Side-chain changes in a minibinder for a Pseudomonas dehydrogenase domain protein

The target is a dehydrogenase (DH) domain-containing protein from Pseudomonas, possibly a single domain of it: MTIESKDWYAQNNTMPGDQFFRVYGKVTVNHPGIEPVLVPYEGPQFLDLAMRLTLKLVEHEGIFPAVVCEKNVSFSAEALTQNVPFVEIRHEGKRLISMQVQQTC

The starting design is an 89-residue minibinder: SLLKYKFEIVDPEDKKEIASAELTFPASLLKKGSTVAVNLDSLHDVKGLNILDKTHSFSISKDGKVIASAEAKISEDQLEVEFNDVYPN

The two are predicted to dock like this:
């Protein structure tokens, strides 16, 4: 049940007039009918400084070839106003990866 | 404000520490009756927690003084902690 993923990065841009928070990554899925989606974490707050996102795999109906695919996934929100040094991606109740947030302006 | 805390899990029978962590988090998370989570990866001696009873007692300390106490549930990679008491200072 370990999901392969790579090329994660998180950016919090605070440039006036162009402020945003974004996370990107690539997720390997077992067939093309699986769509990776990042959503806000909705569980208990952790006793740390990390922001959390949940990776969901949405399976679409249909017949798909058994071809392993790499798909892009992203999350976008308003720029963070608090010091958030790390983003943690969680999947099925477990940590998948943790990454530093790049502060840009 | 951000404060450094020690999170401890002790054996209920002999009061020996079986796991601990040094945590940094916003003080606003210390709230009686709230449920929070602690990553098992942040705990010292986490291997000793593989088969822990979910009724273990837990405490949070600052400068050697207990400031909160809790009961916890253990899952694969986290502790979910419900605070019984929080002592604001």
């Amino acid at each position: 049940m370990t999901i392969e993923s790579k090329d994660w990065y998180a950016q919090n841009n605070t440039m006036p007039g162009d402020q945003f928070f974004r996370v990107y990554g690539k997720v390997t899925v077992n067939h093309p009918g699986i769509e990776p989606v990042l959503v806000p974490y909705e569980g208990p707050q952790f006793l740390d400084l990390a922001m959390r996102l949940t990776l969901k795999l949405v399976e679409h109906e249909g017949i798909f070839p058994a071809v392993v695919c790499e798909k892009n996934v992203s999350f976008s929100a308003e720029a963070l106003t608090q010091n958030v040094p790390f983003v943690e991606i969680r999947h099925e109740g477990k940590r998948l990866i943790s990454m530093q947030v790049q502060q840009t302006c | 404000s951000l404060l450094k805390y020690k999170f401890e899990i002790v054996d209920p029978e002999d009061k020996k520490e079986i796991a601990s962590a040094e945590l940094t988090f916003p003080a606003s998370l210390l709230k009686k009756g709230s449920t929070v989570a602690v990553n098992l990866d942040s705990l010292h001696d986490v291997k000793g927690l593989n088969i822990l009873d979910k009724t273990h007692s837990f405490s949070i300390s600052k400068d050697g003084k207990v400031i909160a106490s809790a009961e916890a549930k253990i899952s694969e990679d986290q502790l979910e902690v419900e605070f019984n008491d929080v002592y604001p200072n």

The site centers on a target loop running from P44 to A50, with hydrophobic F46, L47 and L49 and acidic D48. Target residues R52, Q82, N83, E88, R90 and R95 lie around it. At the start, the binder's third strand hydrogen-bonds to the loop, backbone to backbone, through A37, while binder L23, F25, L29, V36 and V38 gather around target L47. All structures and binding effects here are computed predictions, and none comes from an experiment.

The first variant changes F to K at binder position 25, and predicted binding is greatly reduced. The phenylalanine, on the second strand, rests against target L47 and D48, whereas the lysine variant cannot be placed reliably on the target. A nearby aspartate might seem to invite a positive charge, but the ring's hydrophobic surface is probably worth more.

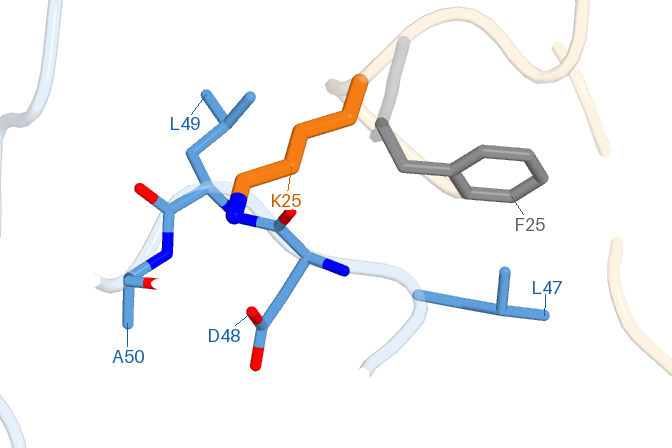
F to K at position 25, overlaid on the earlier pose near target L47, D48, L49 and A50, with the old side chain gray, the new one orange and target residues blue. These views use one predicted model apiece and draw its polar contacts as dashes; only those that persist from model to model count as bonds in the text.

Changing T to D at position 24 is predicted to be harmful. This second-strand threonine only grazes target L47, D48 and L49, yet with aspartate the binding mode becomes uncertain. Aspartate may suit the strand poorly or be repelled by target D48.

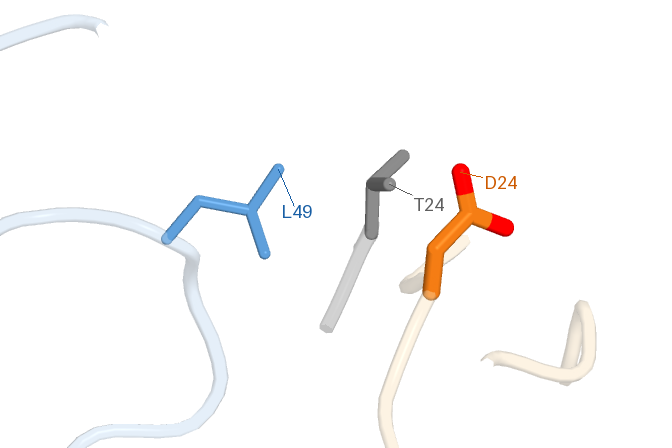
T to D at position 24, beside target L49.

With F to L at position 7, the modelled interface improves. Neither side chain at this first-strand position keeps contact with the target, but binder L30 now reaches target L47. The effect is presumably indirect, perhaps a small adjustment within the binder. L7 is carried forward in the best design so far.

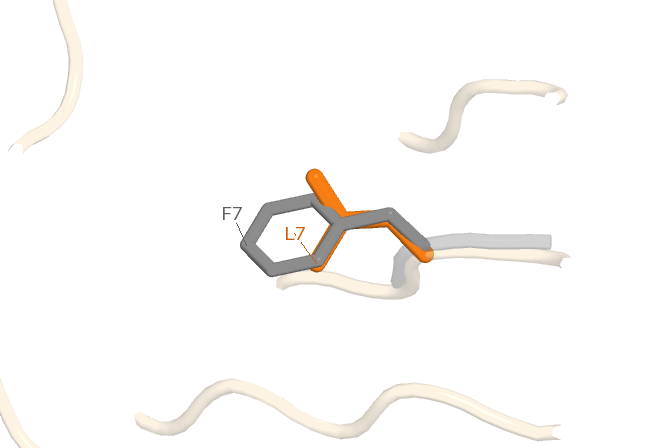
F to L at position 7, with no target residue close enough to draw.

Substituting L to V at position 23 has a strongly negative predicted effect. Leucine extends from the second strand to target L47, which the shorter valine hardly reaches, and binder L30 loses that contact too. Both side chains are hydrophobic, so length seems to be what matters.

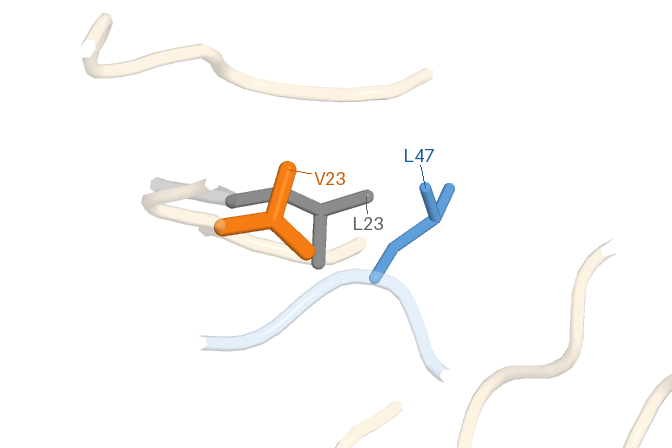
L to V at position 23, beside target L47.

The next variant combines L to Q at position 3, L to K at position 29 and N to A at position 39, and the modelled interface deteriorates. Position 3 has no lasting target contact either way. In a binder loop, K29 gives up leucine's contact with target L47, stays against Q45 and hydrogen-bonds to the backbone of F46 and D48. On the third strand, A39 loses asparagine's contact with target F46. The binder shifts, so that its T35 bonds to the backbone of target Q45 while its A37 loses the backbone bonds to Q45 and L47. The loss cannot be assigned to any one substitution.

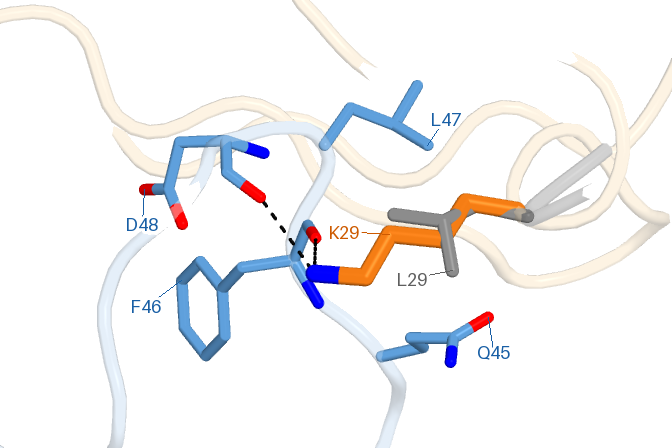
L to K at position 29, with target Q45, F46, L47 and D48.

When E to G is made at position 76, predicted binding is reduced. This loop position makes no steady contact with the target before or after, although binder L30 comes away from target L47. Glycine might loosen the loop, but the contacts offer no direct explanation.

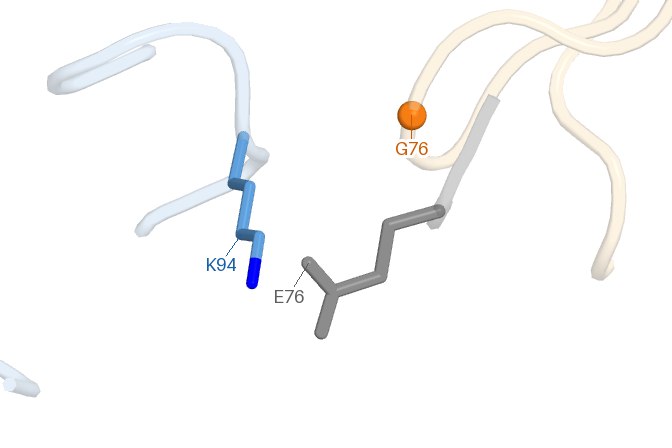
E to G at position 76, near target K94.

Together, T to I at position 24, L to K at position 29 and E to A at position 76 are predicted to be harmful. I24 only brushes the target loop, and A76 stays out of contact. K29 again trades target L47 for hydrogen bonds to the backbone of F46 and D48. The binder shifts, with F25 leaving target D48 and the backbone bond to target Q45 passing from A37 to T35. New hydrogen bonds do not guarantee a better interface overall.

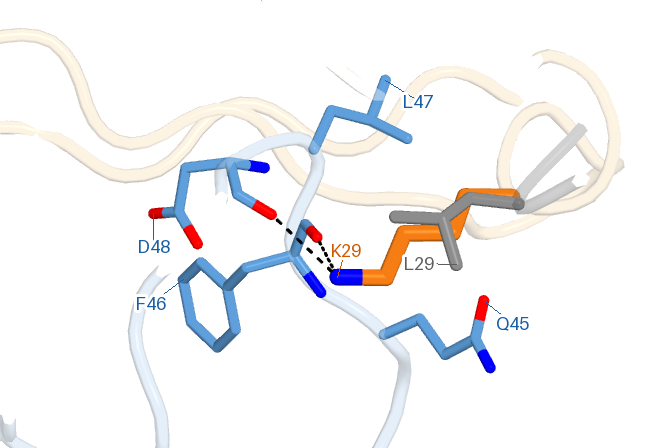
L to K at position 29 in this combination, with target Q45, F46, L47 and D48.

Pairing N to A at position 39 with Q to N at position 78 has a positive predicted effect. A39 drops the contact with target F46, and the shorter loop residue N78 loses what had become a faint touch on target R90 and G93. As the binder shifts, its S34 meets target L47, and its T35 lies against F46 and bonds to the backbone of Q45. Meanwhile binder F25, L29 and T35 leave target D48, L47 and P44, respectively. Smaller side chains may allow a better seating, though neither is tested alone. Both join the best design so far.

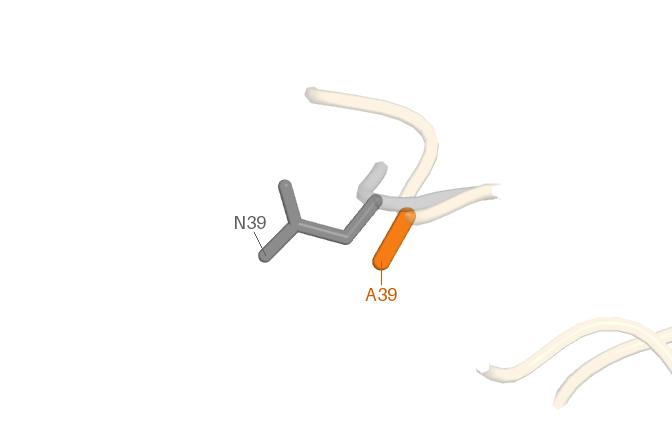
N to A at position 39, with the old binder overlaid on the new pose and no target residue close enough to draw.

With F to Y at position 25 and E to L at position 80, the modelled interface deteriorates sharply, and no dependable pose remains. F25 had been against target L47. E80, on the sixth strand, had touched target F46 and formed a salt bridge with R90, while sitting near the like charge of E88. Tyrosine's hydroxyl may be hard to accommodate beside a leucine, but the change at position 80 could also contribute.

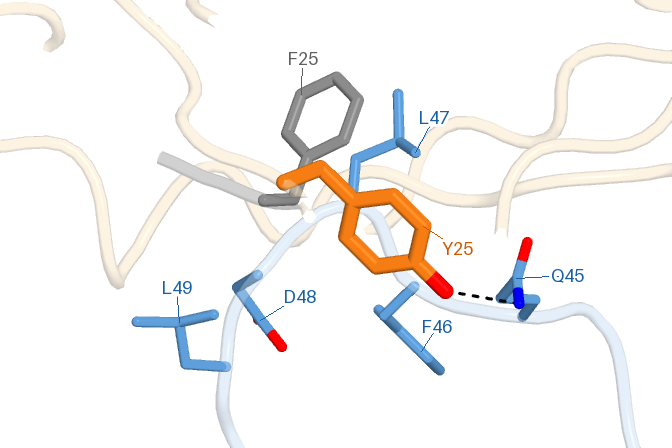
F to Y at position 25, with the target loop from Q45 to L49.

A variant with L to I at position 30 and E to A at position 80 leaves predicted binding essentially unchanged. I30 retains little of leucine's contact with target L47. A80 still touches target F46 but sheds both the attraction to R90 and the repulsion from E88, which may roughly cancel. The binder shifts back toward its earlier contacts, including the backbone bond from its A37 to target Q45. The salt bridge appears dispensable in this setting, and neither substitution is kept.

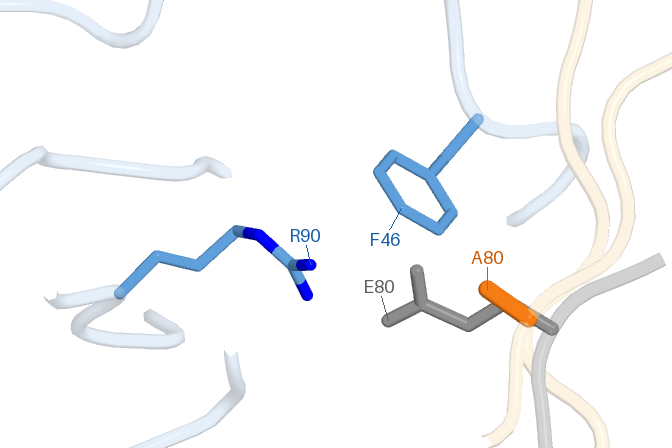
E to A at position 80, with target F46 and R90.

On its own, T to I at position 24 is predicted to be very harmful. Both residues merely skim target D48 and L49, so the contacts do not explain the result. Since aspartate also fares poorly, threonine's small, uncharged, polar side chain may suit this position in a way that neither replacement does.

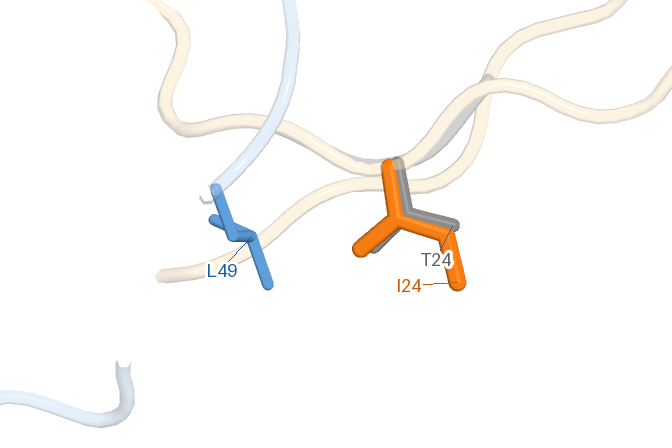
T to I at position 24, beside target L49.

Combining F to M at position 25 with V to G at position 36 greatly reduces predicted binding. Both original residues lean on target L47, and the variant has no well-defined pose. Methionine lacks the flat ring, while glycine removes a side chain and tends to destabilize strands, so either could weaken the pocket around L47.

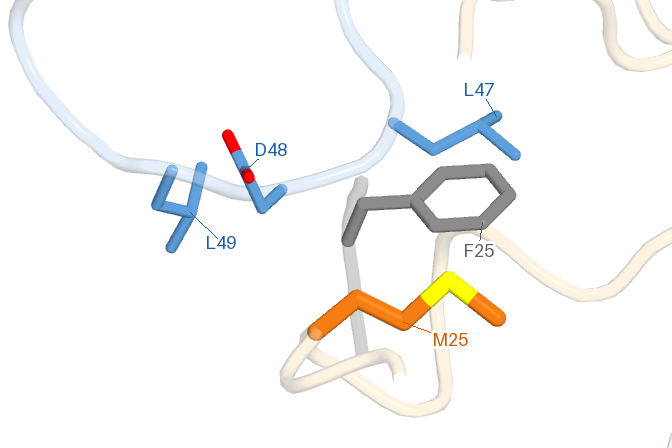
F to M at position 25, with target L47, D48 and L49.

For L to P at position 29, V to K at position 36 and A to L at position 37, the predicted effect is strongly negative. The original residues touch target Q45, L47 and F46, respectively, and the variant's placement is unreliable. Proline restricts the loop, lysine brings charge to a hydrophobic contact, and leucine may crowd the paired backbones. Any of these could be responsible.

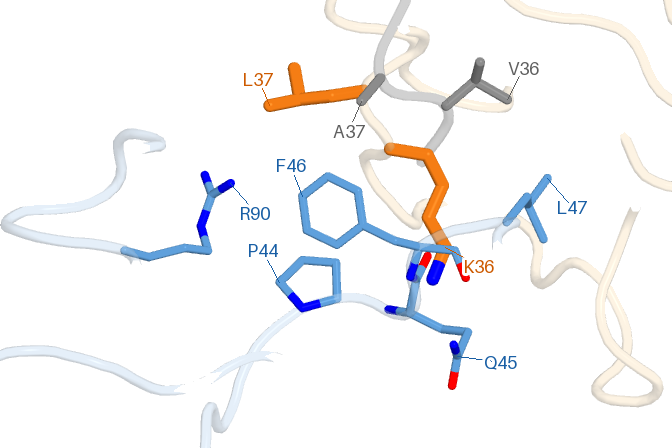
A to L at position 37 and V to K at position 36, overlaid on the earlier pose near target P44 to L47 and R90.

Changing S to M at position 42 is predicted to be helpful. Serine in this loop has no steady partner, whereas methionine reaches target R95, plausibly lying along the nonpolar part of the arginine. Elsewhere binder L29 and T35 regain target L47 and P44, and V36 meets Q45, replacing the contacts that S34 and T35 had gained. M42 enters the best design so far.

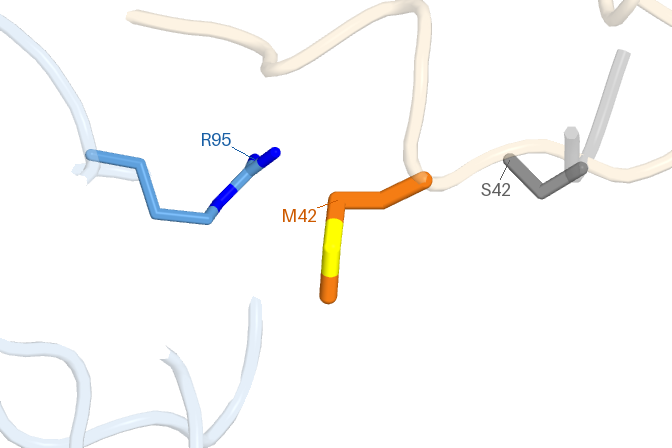
S to M at position 42 beside target R95, with the old binder overlaid on the new pose.

With L to Y at position 2, L to K at position 29 and A to V at position 37, predicted binding is improved. Y2, on the first strand, preserves the contact with target L49 and adds a hydrogen bond to the backbone of N83. K29 leaves target L47 but stays against Q45, bonds to the backbone of F46, D48 and A50, and forms a salt bridge with D48, despite the nearby positive R52. V37 keeps the backbone bonds to target Q45 and L47 and covers P44 as well as F46. Binder F25 regains target D48, while L30 and V36 lose L47 and Q45, respectively. The earlier K29 variants lacked this salt bridge, so the lysine's value may depend on its surroundings. All three substitutions are kept, with the credit unresolved among them.

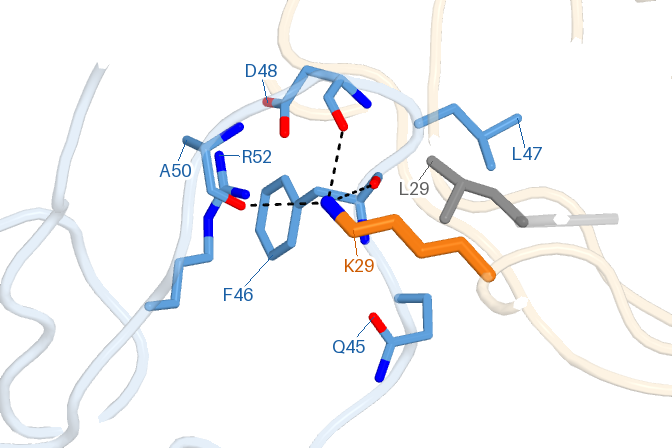
L to K at position 29, with target Q45 to D48, A50 and R52.

Substituting V to T at position 37 makes the modelled interface deteriorate severely, leaving no trustworthy pose. Threonine has nearly valine's shape but replaces a methyl group with a hydroxyl. Target P44 and F46 present nonpolar surfaces here, and burying a polar group against them is probably costly.

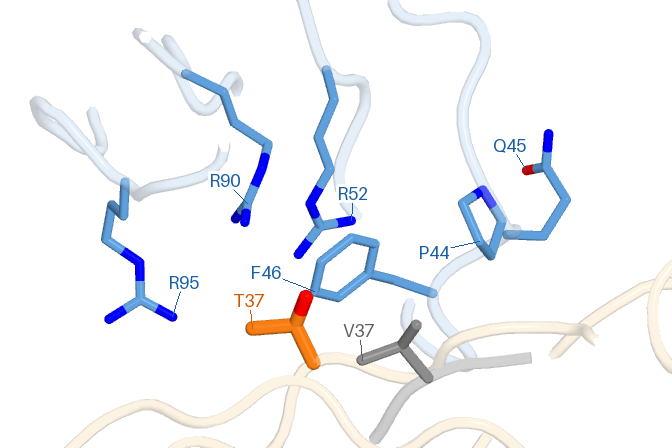
V to T at position 37, overlaid on the earlier pose near target P44, Q45, F46, R52, R90 and R95.

Making Y to N at position 2, F to L at position 25 and K to Q at position 29 is predicted to be harmful. N2 scarcely reaches target L49 and loses the bond to N83. L25 still meets target L47 but exchanges D48 for Q45, and Q29 keeps none of lysine's contacts. Binder T24 and P26 move against target L49, and L30 against L47, apparently without making up for these combined losses.

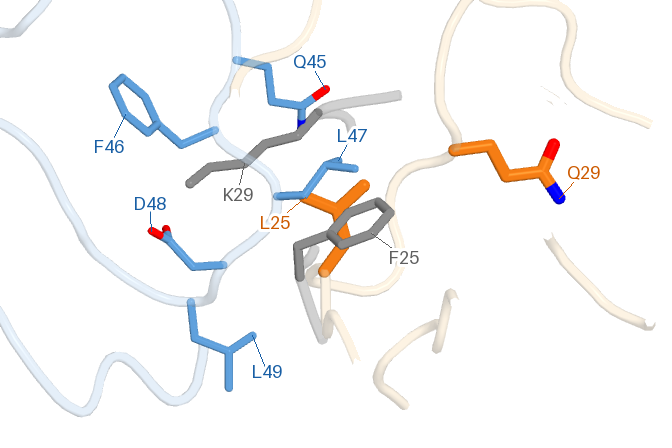
K to Q at position 29 and F to L at position 25 near target Q45 to L49, with the old binder overlaid on the new pose.

The best design overall carries Y2, L7, K29, V37, A39, M42 and N78. Its predicted binding is much improved over the start, and its interface is modelled with confidence: SYLKYKLEIVDPEDKKEIASAELTFPASKLKKGSTVVVALDMLHDVKGLNILDKTHSFSISKDGKVIASAEAKISEDNLEVEFNDVYPN

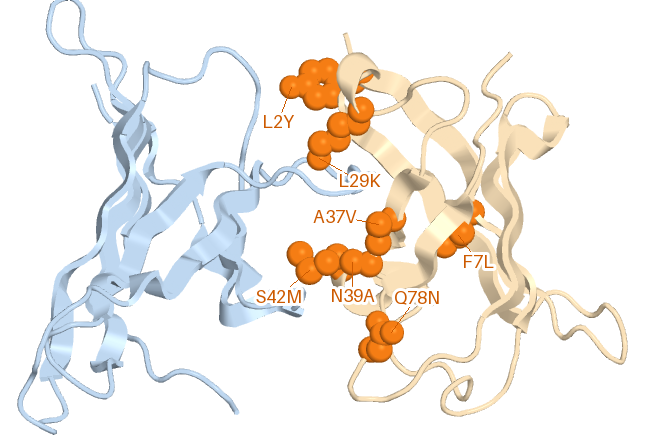
The final complex, with the target pale blue, the binder pale orange and side chains that differ from the start as orange spheres.

For this target, the predictions favor a hydrophobic pocket around L47, built from binder L23, F25, V36 and V38, with leucine's reach at position 23 and phenylalanine at position 25. They favor a third strand bonded to the backbone of target Q45 and L47, with a small nonpolar side chain such as valine at position 37 facing P44 and F46. At the rim, binder M42 is favored against target R95, which also forms a salt bridge with binder D41. Binder Y2, spanning target L49 and N83, and K29, paired with target D48, are supported only in combination with V37. Away from the interface, leucine is preferred to phenylalanine at position 7. The predictions argue against lysine at position 25, a shorter side chain at 23, a hydroxyl at 37, aspartate or isoleucine at 24, and glycine at 76.